Scientist: The target is UPF0102 protein H0T73_09090, from Chloroflexota.

Target sequence: MGRRDLHARGNRGELWAARALRAAGYRILARRWRIPGGEIDLIAEDGDGYAFVEVKTRQDHRFGSPEAAVGRRKLARLHRAAEQWLADEVGDAPVAWRVDVVAVEMDAHQGALPRRITIFRYFEV

Starting minibinder sequence: MTRIERIEIEFPPGAGDTLRVYIADDDDDDDDDPSAVVFRLPDVEYIDDQLRRAIALARRRRRR

The two are predicted to dock like this:
Amino acid sequence: MGRRDLHARGNRGELWAARALRAAGYRILARRWRIPGGEIDLIAEDGDGYAFVEVKTRQDHRFGSPEAAVGRRKLARLHRAAEQWLADEVGDAPVAWRVDVVAVEMDAHQGALPRRITIFRYFEV
Amino acid sequence: MTRIERIEIEFPPGAGDTLRVYIADDDDDDDDDPSAVVFRLPDVEYIDDQLRRAIALARRRRRR
């Protein structure tokens, strides 16, 4: 089950991303999955297969788009972690999987609610 | 993957009490008819259910 809010203070955006994904029909399987050389913010599944999710949280959109911030190096690290998770938890059966990105725009003046959440399914750089 | 599908959720900015959901398929760059759903948020404790219903409704409108 999810973590308590006490430990989620620095990841409010990640908690909102998980909330939005669940509302969109995803089932969350793991959070903050890490291996040497790779990490995945959220691992989920829906009707199309497994989704390995990068969460981008921002307070100000001046620094470019969230999808642009998921660069080549970060994507390579995510792919490495995804393949390891699949090997560990699913085995060697071929399964459909993809990378999704969730952008969370927080607004310090809006209290508990974010300003906007955008789910990019089948994200491609 | 050949395209990006996007679900955008706009929360009310305090003065409004509506949740807006837009769904777009980047295969079609002309996004002038968003599948917008206006959904009143009577209480934040129901936000998870409200989000689920709003997204489902937006998806139904897009399929039409």

Nothing here has been measured: all structures and effects on binding are computational predictions.

What does I47D/I55D, in the binder's helix, do?

Colleague: Predicted affinity decreases sharply, and the variant has no reliable bound structure. In the starting design, Ile47 rests against target Trp16, and Ile55 against target Ala23 and Ala24. Aspartate is shorter and charged, so it probably covers these nonpolar helical surfaces poorly and is costly to bury. The starting design remains the current lead.

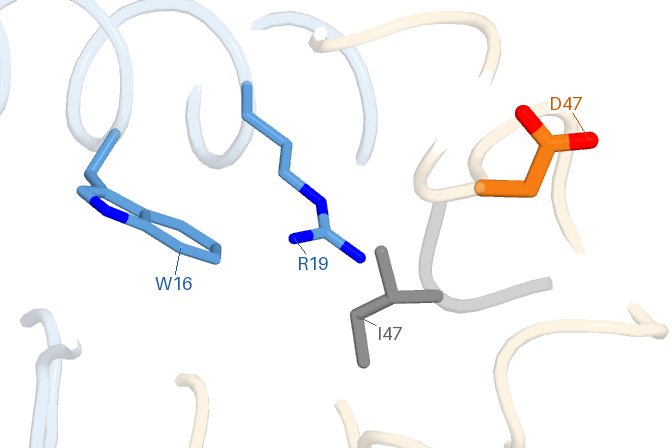
I47D beside target Trp16 and Arg19, with the old side chain gray, the new one orange and target residues blue. Dashes in these pictures mark polar contacts in a single prediction; the text follows the consensus of the predictions, so the two can differ.

Scientist: How about I7A/L51V/R59G?

Colleague: That is predicted to be strongly deleterious, with no dependable placement on the target. In the lead's strand, Ile7 makes a backbone hydrogen bond with target Ile119. In its helix, Leu51 grazes target Trp16 and Ala23, and Arg59 hydrogen-bonds to the backbone of target Ala24. Alanine can still pair through its backbone, so lost side-chain bulk or a less stable fold may matter more.

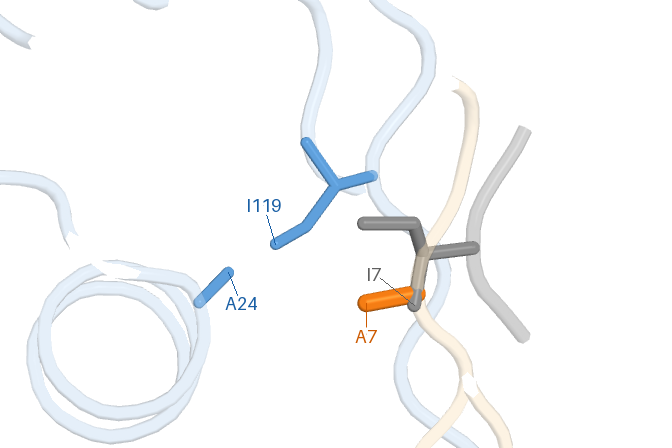
I7A, shown with target Ala24 and Ile119.

Scientist: And M1F/L51Y, which introduces two aromatic rings?

Colleague: Predicted affinity decreases steeply, and the complex can't be modelled with confidence. Binder Met1 only brushes target Arg121, and Leu51 also makes just light contact. Tyrosine may be too bulky between the binder's helix and the target's, though I can't separate that from the change at the terminus.

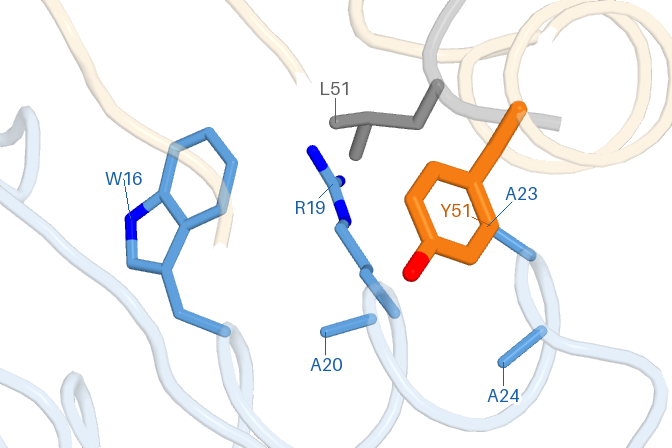
L51Y with target Trp16, Arg19, Ala20, Ala23 and Ala24.

Scientist: What happens with I4P/E8T/P34G?

Colleague: The variant is predicted to be neutral and isn't carried forward. On the binder's strand, Thr8 still lies against target Arg116 but lacks the salt bridge Glu8 made, suggesting that this charge pair is dispensable. In the loops, Pro4 skims target Arg121 and Tyr122 as isoleucine did, and position 34 has no stable contact either way. Binder Phe11 also loses its packing with target Leu113.

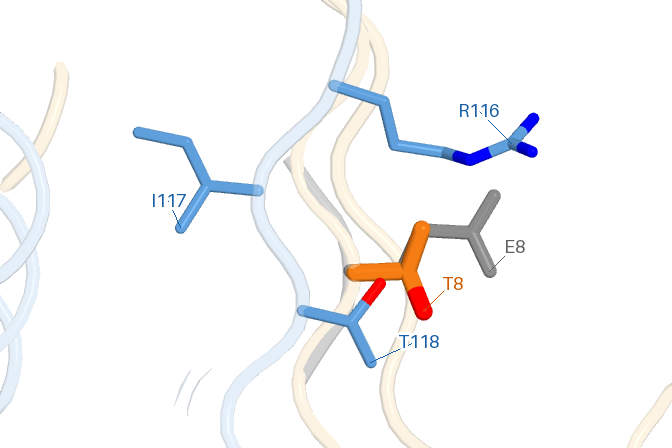
E8T next to target Arg116, Ile117 and Thr118.

Scientist: Where does R3Y/I9Y/R59M leave us?

Colleague: Predicted affinity decreases, and the binder shifts. Tyr3 now packs against target Tyr122. Tyr9 keeps the backbone bond to target Ile117, packs against that residue and Ala20, and hydrogen-bonds to the target backbone at Ala20 and Ala24. But Met59 gives up the arginine's hydrogen bond, binder Glu5 loses its salt bridge and packing with target Arg121, and binder Phe11 leaves target Trp16. Fitting the large Tyr9 may pull established contacts apart.

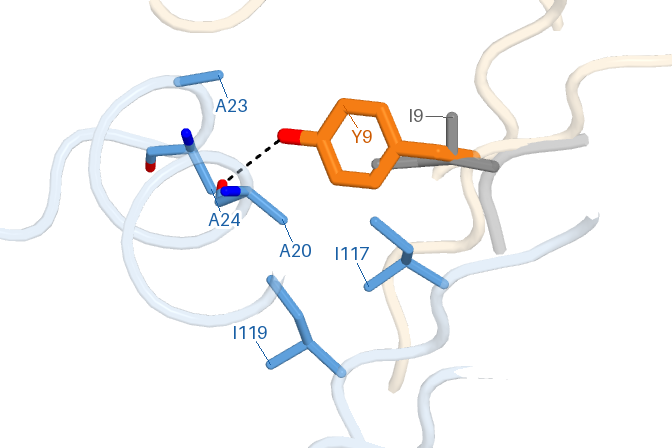
I9Y among target Ala20, Ala23, Ala24, Ile117 and Ile119.

Scientist: What do you get for F11M/L51K?

Colleague: A large decrease in predicted affinity, without a trustworthy complex. The lead's Phe11, on its strand, nestles among target Trp16, Leu113, Pro114, Arg115 and Ile117, and its backbone bonds to Arg115. Flexible methionine may fill that largely nonpolar site less well. Lys51 also brings a charge near target Trp16 and Ala23, so either substitution could be responsible.

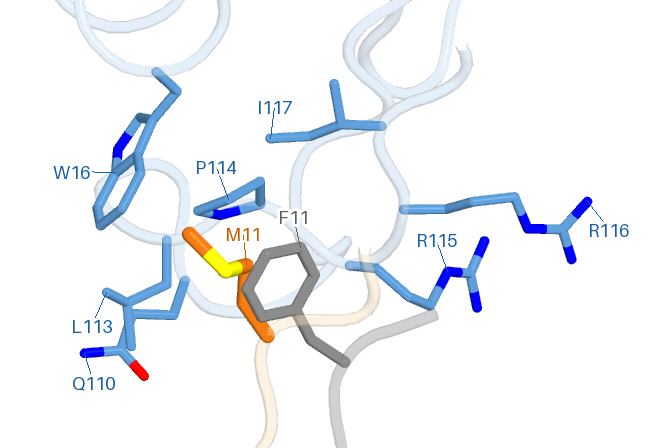
F11M with target Trp16, Gln110 and Leu113 through Ile117.

Scientist: How does R6F/E8F/L51V fare?

Colleague: It is predicted to be deleterious. On the strand, Arg6 lay against target Thr118 and Phe120, while Phe6 keeps only Phe120. Phe8 packs against target Thr118 instead, abandoning both the packing and the salt bridge with Arg116. Val51 settles against target Ala23, so valine there can coexist with a docked binder. The two rings may simply suit this face of the target's strand poorly.

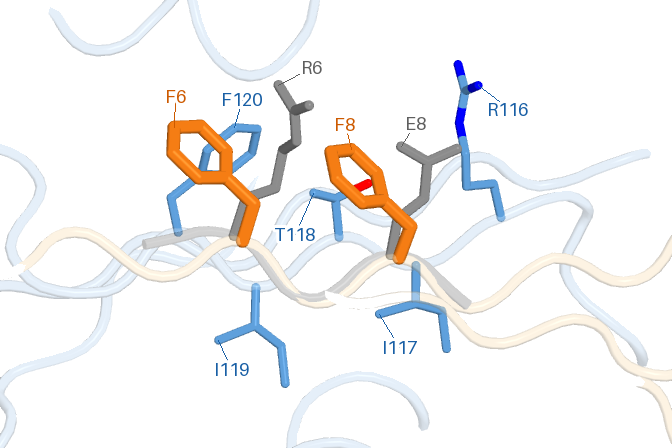
R6F and E8F alongside target Arg116 through Phe120.

Scientist: Suppose the substitutions are I4Q/F11Y?

Colleague: Predicted affinity decreases greatly, and the binding mode becomes uncertain. Binder position 4 had little contact and accepted proline, so I suspect Tyr11 more. Its added hydroxyl may lack room or a hydrogen-bond partner in the site around target Trp16 and Leu113.

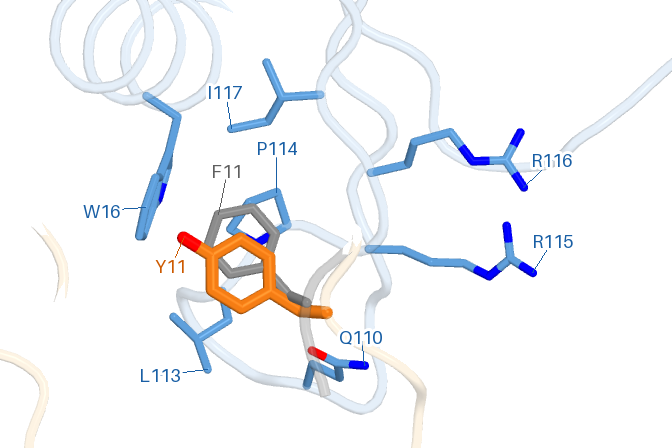
F11Y with target Trp16, Gln110 and Leu113 through Ile117.

Scientist: What about R6W/F11M?

Colleague: The pair is predicted to be highly deleterious, and no convincing complex emerges. Both variants carrying Met11 have now behaved this way, which points toward the loss of the binder's phenylalanine. Still, Trp6 replaces an arginine that lay across target Thr118 and Phe120, and its bulk could contribute.

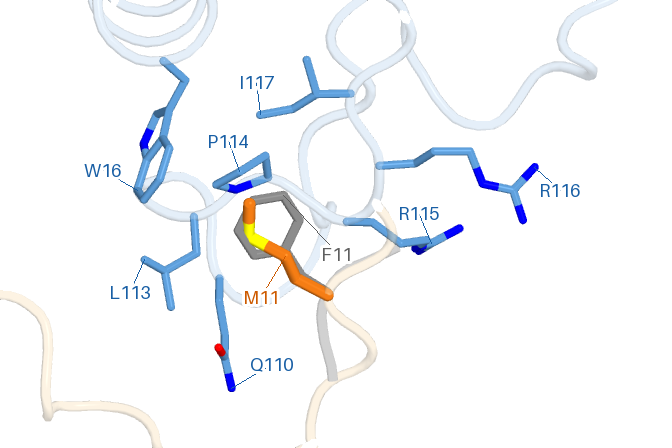
F11M and the surrounding target Trp16, Gln110 and Leu113 through Ile117.

Scientist: And with M1D/I4L/F11V?

Colleague: Again predicted affinity decreases sharply, with no well-defined docking. Binder Met1 and Ile4 sit in the terminal loop and hardly meet the target, whereas Phe11 is deeply engaged. Valine is nonpolar but short, so it plausibly can't span the site between target Trp16 and Pro114.

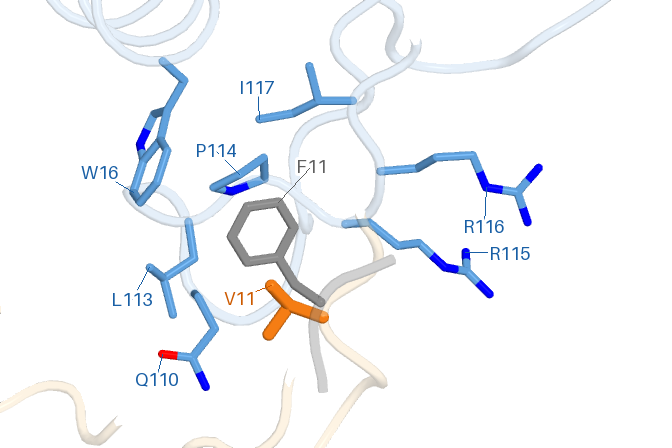
F11V near target Trp16, Gln110 and Leu113 through Ile117.

Scientist: What is the result of E5M/I9V, both in the binder's strand?

Colleague: It is predicted to be very deleterious, and its position on the target is unresolved. Glu5 holds target Arg121 through a backbone bond, packing and a salt bridge, and methionine can't supply the charge. Ile9 pairs with the backbone of target Ile117. Valine could do that too, though losing a carbon might loosen nearby packing.

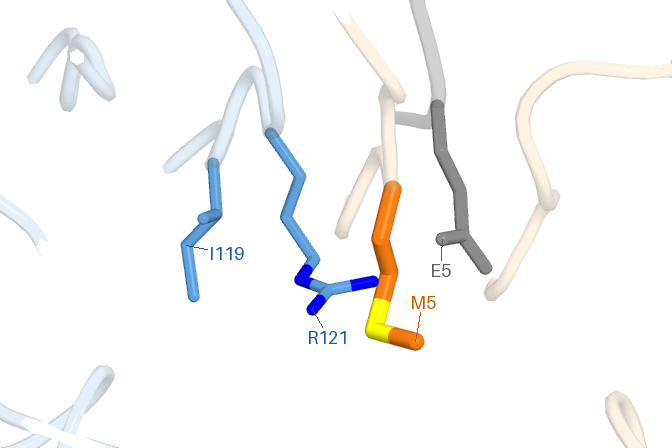
E5M with target Ile119 and Arg121, the variant superimposed on the earlier design's pose.

Scientist: How does I9D/F11Y/P13N come out?

Colleague: Predicted affinity decreases by a wide margin, with no credible bound arrangement. Aspartate favors strands less than isoleucine and puts a charge near target Ile117, while Tyr11 again adds a hydroxyl to a mostly nonpolar site. Both are plausible causes. Pro13, in the following binder loop, made only glancing contact with target Gln110.

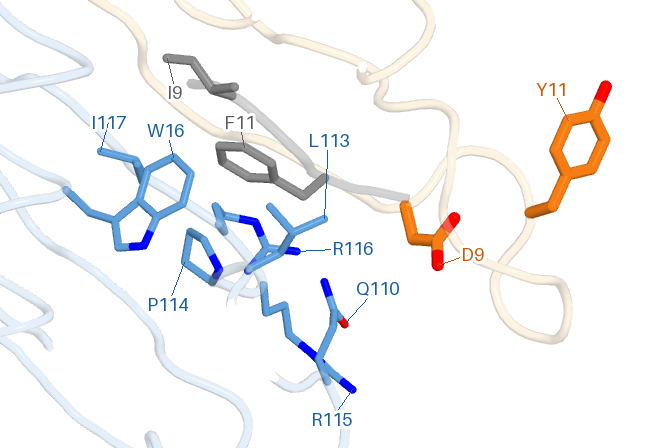
F11Y and I9D with target Trp16, Gln110 and Leu113 through Ile117, the variant superimposed on the earlier design's pose.

Scientist: What about F11L/P13D/R59Y?

Colleague: Predicted affinity is essentially unchanged, so the current lead stays. Leu11 keeps the backbone bond to target Arg115 and packs against Trp16, Leu113, Pro114, Arg116 and Ile117. Binder Ile9 gains packing with target Ile117 as well. The site apparently accepts a nonaromatic hydrophobic residue of suitable shape. Asp13 makes no lasting contact, and Tyr59 loses the bond to target Ala24 and just grazes Arg121, so that bond seems optional.

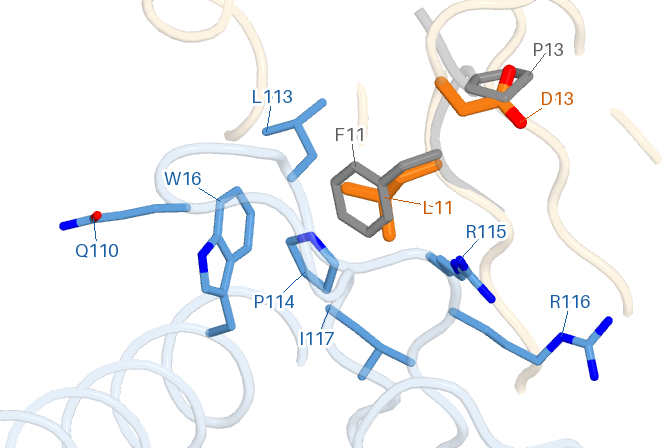
F11L and P13D with target Trp16, Gln110 and Leu113 through Ile117.

Scientist: What does I4S/E8V/V44D do?

Colleague: Predicted affinity increases, and this variant becomes the current lead. Val8 packs against target Arg116 without the salt bridge. Binder Ile7 gains packing with target Ile119, although Phe11 loses it with target Arg115 and Ile117. Ser4 remains peripheral, and Asp44, in the helix, has no consistent contact where valine brushed target Leu113. Valine's preference for strands might steady the pairing, but the similarly branched Thr8 came in a neutral variant, and no substitution here is isolated.

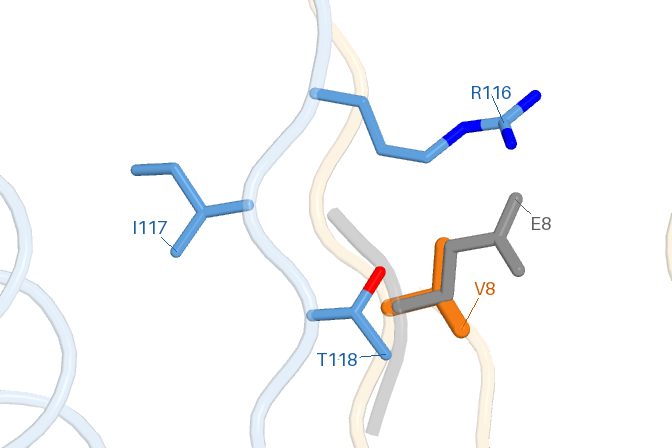
E8V beside target Arg116, Ile117 and Thr118.

Scientist: From that lead, what about S4P/P13L?

Colleague: It is predicted to be beneficial and takes over as the current lead. Leu13 packs against target Arg115, which proline scarcely reached, probably using the nonpolar stretch of the arginine's side chain. Pro4 touches as lightly as serine did but may stiffen the terminal loop. Binder Thr2 gains packing with target Tyr122, and Phe11 regains it with target Arg115 and Ile117, while binder Asp48 stops packing against target Arg19. The two substitutions share the credit.

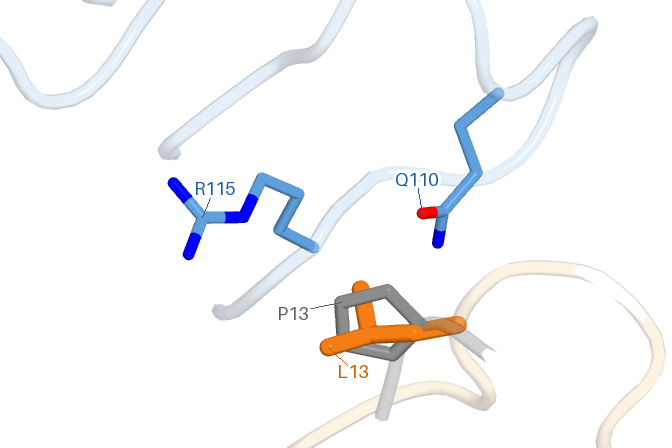
P13L with target Gln110 and Arg115.

Scientist: And adding T2P/D32A?

Colleague: Predicted affinity decreases substantially, so neither is kept. Pro2 rests against target Tyr122 just as threonine did, loop position 32 has no steady contact before or after, and binder Ile47 gains packing with target Trp16. The contacts don't explain this result.

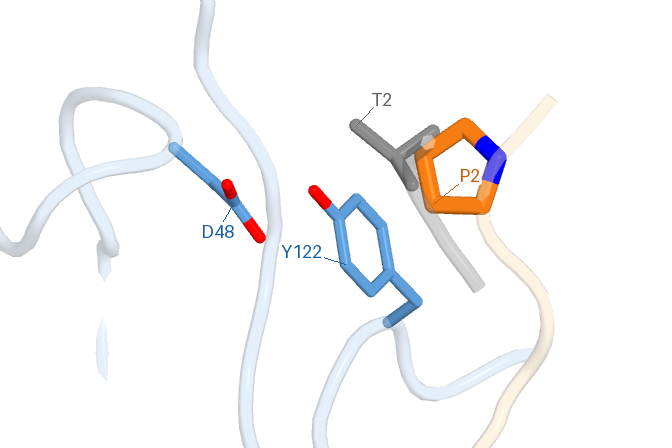
T2P with target Asp48 and Tyr122.

Scientist: What happens with T2S/R3K/E5Q?

Colleague: That is predicted to be strongly deleterious, and the current lead stands. Ser2 loses the packing with target Tyr122, while Lys3 skims that residue as arginine did. Gln5 keeps the backbone bond to target Arg121 but loses both the salt bridge and the packing. Binder Leu13 and Ile47 gain contacts with target Gln110 and Trp16, respectively, evidently without compensating. Together with the Met5 variant, this suggests that the negative charge matters.

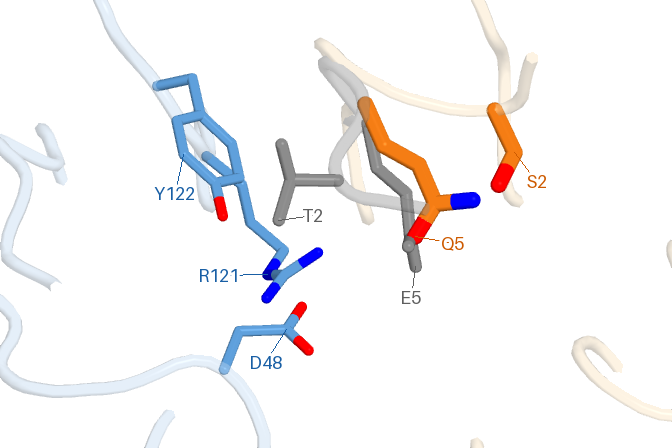
E5Q and T2S with target Asp48, Arg121 and Tyr122.

Scientist: Which design is best overall?

Colleague: The lead reached with S4P/P13L, which carries I4P/E8V/P13L/V44D relative to the start. Its predicted affinity is far higher than the starting design's, and its interface is modelled with confidence. In this final model, binder Asp44 joins Asp48 in forming salt bridges with target Arg19.

Final sequence: MTRPERIVIEFPLGAGDTLRVYIADDDDDDDDDPSAVVFRLPDDEYIDDQLRRAIALARRRRRR

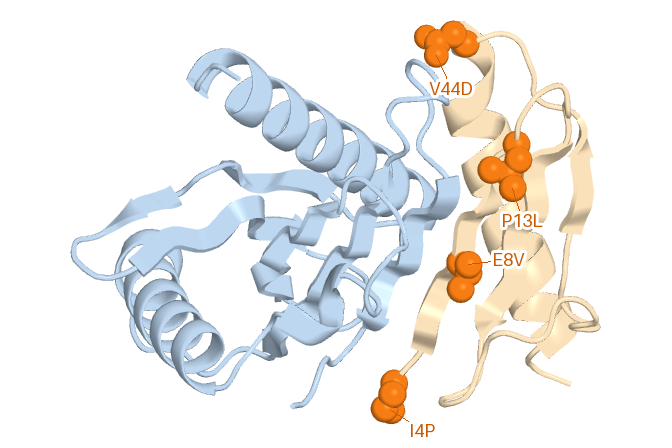
The final complex, with the target pale blue, the binder pale orange and side chains that differ from the start as orange spheres.

Scientist: So what does this target want from a binder?

Colleague: The predictions favor a strand whose positions 5, 7, 9 and 11 pair with the backbone of target Arg121, Ile119, Ile117 and Arg115. They favor glutamate at 5 to meet Arg121, isoleucine at 7 and 9, and phenylalanine at 11, or possibly leucine, for the nonpolar site beside target Trp16. Valine at 8 and leucine at 13 suit target Arg116 and Arg115, with Thr2 against target Tyr122. On the binder's helix, they favor hydrophobic residues at 47, 51 and 55, facing target Trp16, Ala23 and Ala24, and acidic ones near target Arg19.

They disfavor charges on that hydrophobic helix face, an uncharged residue at 5, proline or serine at 2, aromatic rings at 6, 8, 9 or 51, and methionine, valine or tyrosine at 11. Every variant combines substitutions, so each preference is an inference.